Redesigning a minibinder for the DprA winged helix domain-containing protein

The target was a DprA winged helix domain-containing protein, possibly just one domain of it: MDTTDYMILKAIADLRLASPRADQIATHVRLDAEELEARLGILEMEGYIRTRSGEDIPGVTLPGGIFAASITDRGRKALSGNRWQ

The starting minibinder had 93 residues: NKVSKEEFIRVVIEEAIEKMKESGKASKEELEEFKKIRRKMEEEYSLEEQAKFVKPEDLDMLKRAADAGNPKLVLKTLRFLYKLIKREAEKEQ

A model of the two together, with the target as the first chain:
Amino acid sequence: MDTTDYMILKAIADLRLASPRADQIATHVRLDAEELEARLGILEMEGYIRTRSGEDIPGVTLPGGIFAASITDRGRKALSGNRWQ
Amino acid sequence: NKVSKEEFIRVVIEEAIEKMKESGKASKEELEEFKKIRRKMEEEYSLEEQAKFVKPEDLDMLKRAADAGNPKLVLKTLRFLYKLIKREAEKEQ
Repeated sequence: MDTTDYMILKAIADLRLASPRADQIATHVRLDAEELEARLGILEMEGYIRTRSGEDIPGVTLPGGIFAASITDRGRKALSGNRWQ
Repeated sequence: NKVSKEEFIRVVIEEAIEKMKESGKASKEELEEFKKIRRKMEEEYSLEEQAKFVKPEDLDMLKRAADAGNPKLVLKTLRFLYKLIKREAEKEQ
């Protein structure tokens, strides 16, 4: 996990919502939509988050269809500081 | 043994696309999109330019998506790489 992925994961956790919306995450980390879409996909593939897709919500949904993400237990453990590089 | 950064980028992208083709997991439409993005990158930007802007960690994203057999994520990652190169190249103009 690189620094940018860590910042995304931390933003999802810090928003203190059950399932932060993609626009809220994008605003927090200030990333391009295509970069955020790709990185959320990687984080989900590796088990740090779960994404939600399939709804086209204007101003929210990313180009590949992701509209929200939530952190997993593995994601929370990755933020704990025993994984800091 | 040592591979130049330019050569490494070409190899990683080519291997990811070939892996998706050989796996049978990518649709014909996805394979065509991979080829289109790769062609745009090669036609619009020299390998030296690509190597200037693409970091090893960006390539690792692509490799991990391809190793997982995830063509949808390979496509998302290729689109990100193209946009990154384009954005950085435009900043220099």

The site was a largely acidic helical stretch of the target, E34 to E46, with nearby loops and an uncharged patch at A38, G41, I42 and M45. The binder faced it with helices 4 and 5. All structures and binding effects here were predicted by computation, and none was measured.

Each variant carried two replacements in the binder and was compared with the parent, the best design up to then.

We begin on helix 5 with L73→D + F80→H. L73 had rested on target G41, I42 and M45, and F80 on E35. The predicted verdict was a large loss. No reliable pose emerged, plausibly because aspartate brought charge onto a nonpolar patch.

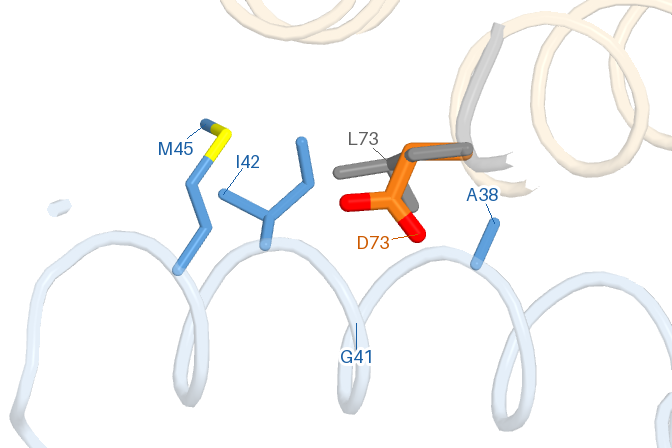
L73→D laid onto the parent's pose near target G41, I42 and M45, with the old side chain gray, the new orange and target residues blue. Each close-up shows one of several predicted models, with close polar atoms joined by dashes; the text counts only contacts that most of the models share.

Next came F80→M + R87→K. F80 had touched target E35, and R87 had formed a salt bridge with D32. Under this variant, modelled binding was essentially unaffected. Methionine lay against target E34, E35 and A38, lysine only grazed D32, and binder K76 left A38. Gains and losses may have cancelled, and the parent stayed.

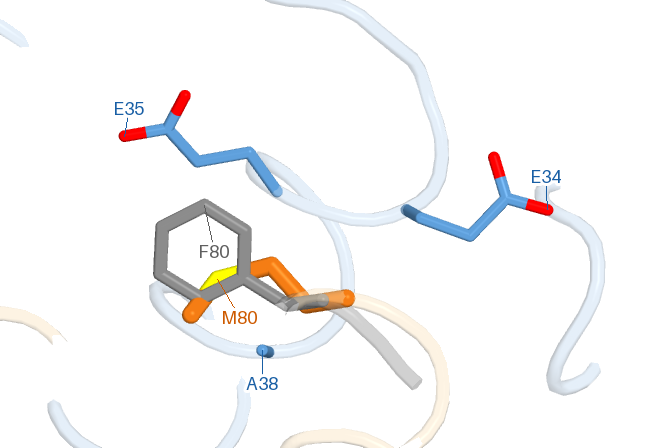
F80→M with target E34, E35 and A38.

K72→M + L73→F changed a lysine without steady contacts and the leucine over target G41, I42 and M45. The computed verdict was strongly unfavorable. The binder found no convincing placement; perhaps a rigid ring fitted poorly where leucine had sat.

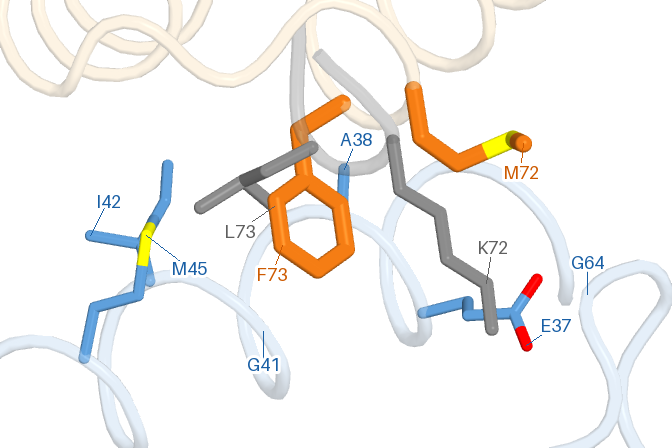
K72→M + L73→F with target G41, I42 and M45.

In M61→G + K83→R, helix 4's M61 had covered target A38, R39 and I42, while helix 5's K83 had paired with E34. The prediction was a loss. Glycine merely brushed I42, and arginine touched E34 without a salt bridge. Losing methionine's packing was a likely cost, and glycine also tends to loosen helices.

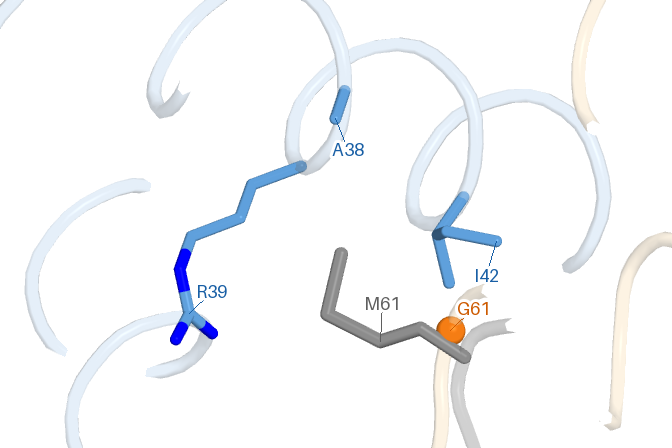
M61→G with target A38, R39 and I42.

A65→L + L73→M altered helix 4's A65, which had skimmed target I42 and M45, and the leucine lying against both. Interaction was predicted to be disfavored. The binder adopted a different pose, with L65 on target A38 and M73 on E35 and R39, suggesting that the original arrangement could not accommodate the pair.

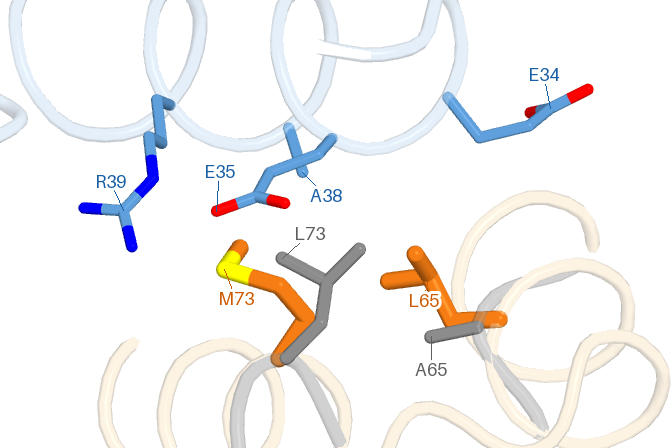
A65→L + L73→M with target E35, A38 and R39, the parent laid onto the new pose.

In R10→K + K76→S, R10 on helix 1 had no steady partner, while K76 on helix 5 had touched target A38 and formed a salt bridge with E37. The computed verdict was strongly favorable. Serine kept only A38, and K10 made no lasting contact. Burying a charged lysine there may have cost more than its bridge repaid, although neither replacement was tested alone. Both were carried forward.

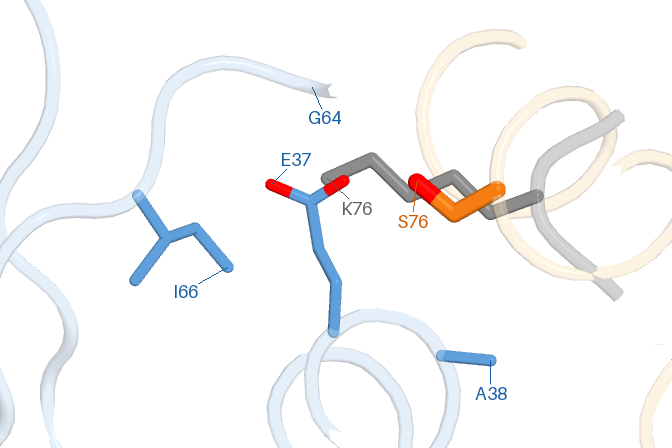
K76→S with target E37, A38, G64 and I66.

F80→R + R87→N replaced the ring that now spanned target E34, E35 and A38, and the arginine paired with D32. The predicted result was a large loss, with no dependable pose. Despite the surrounding acids, positive charge apparently could not make up for losing both ring and bridge.

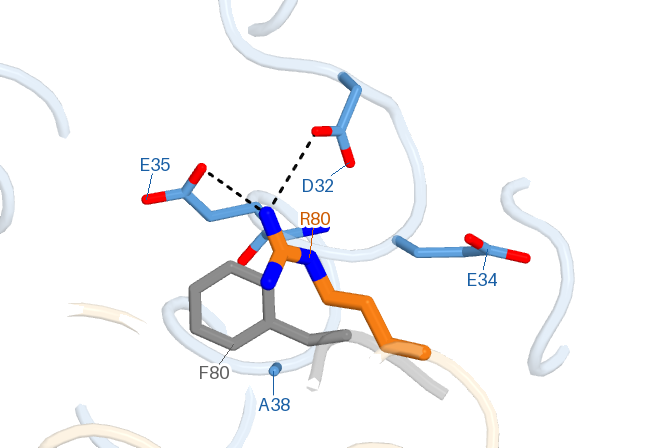
F80→R with target D32, E34, E35 and A38.

In M61→V + K83→N, M61 had lain on target A38, R39 and I42, and K83 had bridged to E34. Modelled interaction was heavily disfavored, and the pose was uncertain. Valine, shorter and less suited to helices, may have been a poor substitute for methionine.

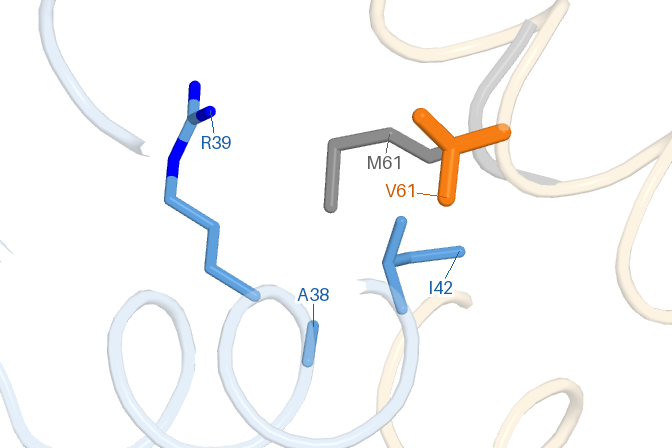
M61→V laid onto the parent's pose, with target A38, R39 and I42.

L73→Y + K83→V changed the leucine on target G41, I42 and M45 and the lysine paired with E34. The prediction was very unfavorable. Tyrosine held only M45, and valine touched E34 and E35. In a shifted pose, binder S76 reached G41 and K86 paired with E34, but M61 left A38 and R39, and R64 lost its bridge to E46. The bulky ring probably displaced the binder.

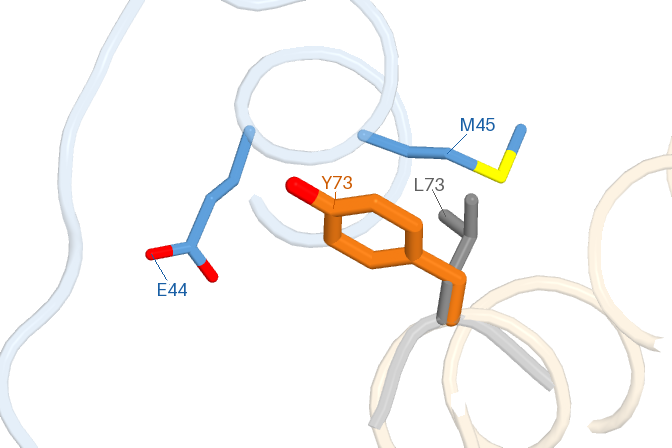
L73→Y with target E44 and M45, the parent laid onto the new pose.

In M61→Y + R79→N, M61 had covered target A38, R39 and I42, while helix 5's R79 had grazed E34, P63 and G64. The computed verdict was a large loss. Tyrosine spread over A38, G41, I42 and M45, and asparagine hydrogen-bonded to E34. As the pose shifted, binder K55 paired with target D2, and binder E57 met I42 but approached the like-charged E46. Binder R64 lost its bridge and L73 lost G41 and I42, suggesting that tyrosine competed for leucine's place.

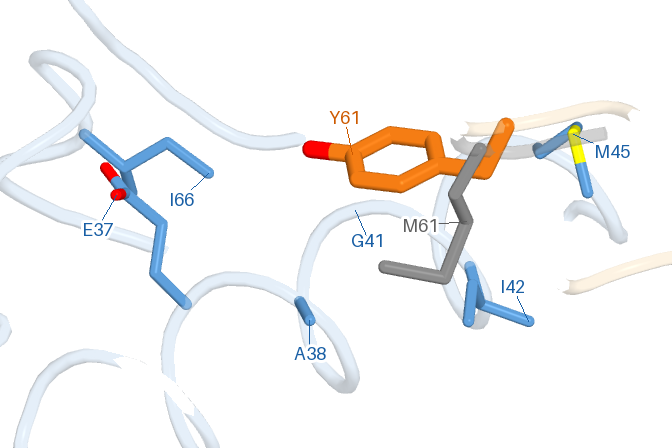
M61→Y with target A38, G41, I42 and M45, the parent laid onto the new pose.

K35→L + K83→R involved a helix 2 lysine without steady contacts and the lysine bridging to target E34. Predicted interaction was about unchanged. L35 stayed out of the interface, while arginine touched E34 and bridged to D32, apparently an even trade. The parent was retained.

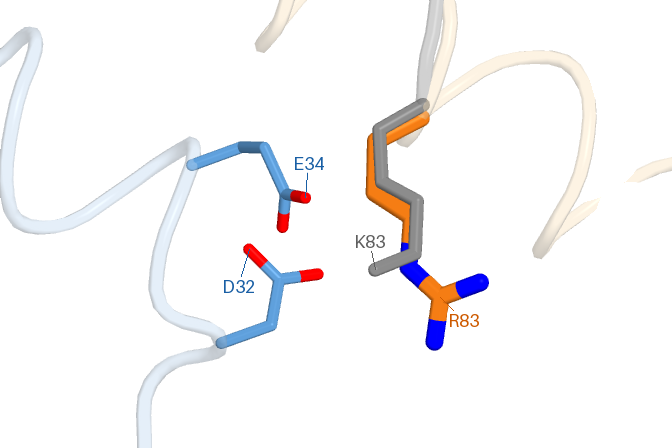
K83→R with target D32 and E34.

In D58→W + L73→H, helix 4's D58 had only brushed target R39 in this parent, while L73 had covered G41, I42 and M45. The modelled outcome was strongly unfavorable. Tryptophan took up A38, R39 and I42, histidine went to E37, and binder M61, S76 and K83 each lost packing. The new ring seemingly could not compensate for the vacated leucine site.

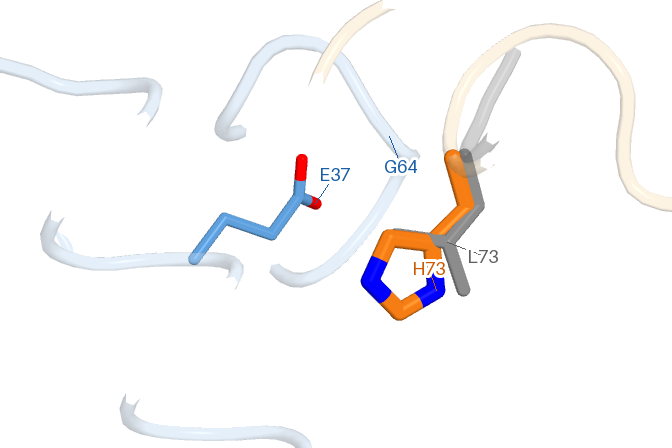
L73→H with target E37 and G64, the parent laid onto the new pose.

T77→V + K83→A changed two helix 5 residues, one grazing target A38 and the other paired with E34. The predicted verdict was a gain. Valine still only grazed A38, and alanine touched E34 without a bridge, so the contacts did not explain the improvement. Both replacements joined the parent.

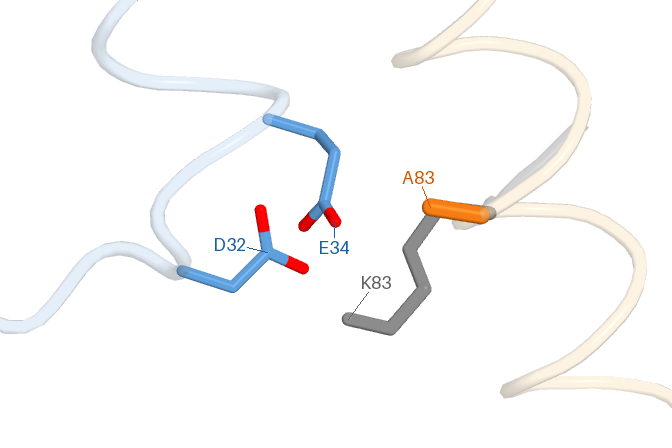
K83→A with target D32 and E34.

In L73→P + S76→N, L73 had rested on target G41, I42 and M45, and S76 on A38. Computed interaction was disfavored. Asparagine reached E37 as well as A38, but proline made no steady contact. Lost packing and proline's tendency to disturb helices were plausible causes.

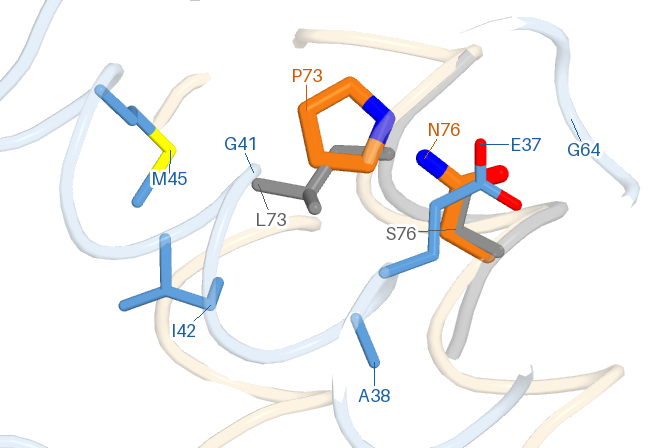
L73→P + S76→N with target E37, A38, G41, I42 and M45.

V77→N + F80→L replaced the valine skimming target A38 and the ring over E34, E35 and A38. The prediction was sharply unfavorable, and no trustworthy pose remained. Leucine may have lacked the ring's breadth, or asparagine may have unsettled helix 5.

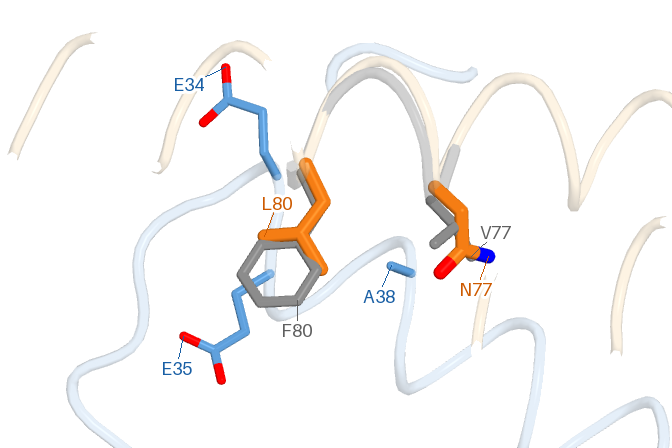
V77→N + F80→L with target E34, E35 and A38.

In L73→V + S76→F, leucine had again covered target G41, I42 and M45, and serine only A38. The modelled verdict was a gain, and both were kept. Valine held G41 and I42, while phenylalanine spanned E37, A38 and the target's loop residues G64 and I66. Binder N70 picked up M45, although M61 lost I42. The ring probably added useful packing while valine preserved enough of leucine's role, but their effects were not separated.

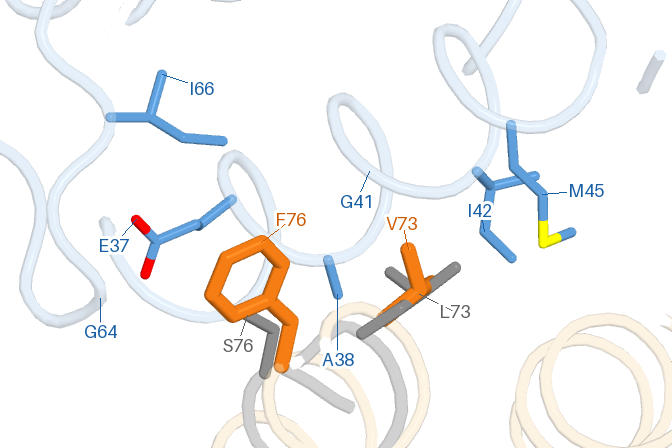
L73→V + S76→F with target E37, A38, G41, I42, G64 and I66.

That variant was the best overall, with a confidently modelled interface and a predicted ranking far above the start. It carried R10→K + L73→V + K76→F + T77→V + K83→A: NKVSKEEFIKVVIEEAIEKMKESGKASKEELEEFKKIRRKMEEEYSLEEQAKFVKPEDLDMLKRAADAGNPKVVLFVLRFLYALIKREAEKEQ

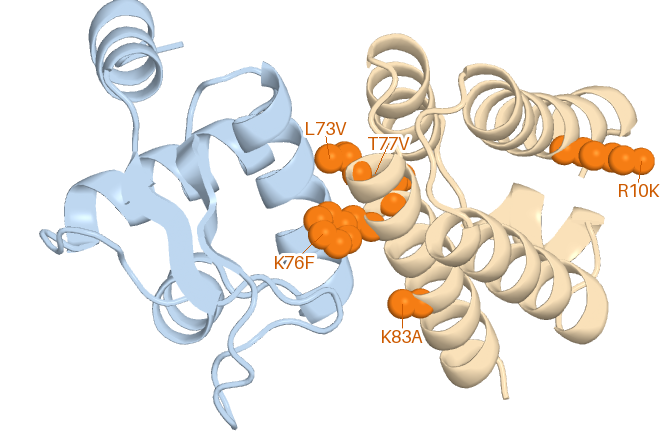
The final complex, with the target pale blue, the binder pale orange and side chains differing from the start as orange spheres.

The predictions favored a nonpolar binder face, even against this acidic target. Its center was a flexible methionine at 61 on target A38 and R39, a branched aliphatic residue at 73 on G41 and I42, a phenylalanine at 76 reaching G64 and I66, and another at 80 over E34, E35 and A38. Binder A68 and N70 covered target M45. Around this center, binder R64, K72 and R87 paired with target E46, E44 and D32 respectively, whereas salt bridges from 76 and 83 were dispensable.

Because replacements came in pairs, the cautions remained inferences. The predictions disfavored variants with polar or aromatic residues, methionine or proline at 73; glycine, valine or tyrosine at 61; and histidine, arginine or leucine at 80, where methionine appeared tolerated.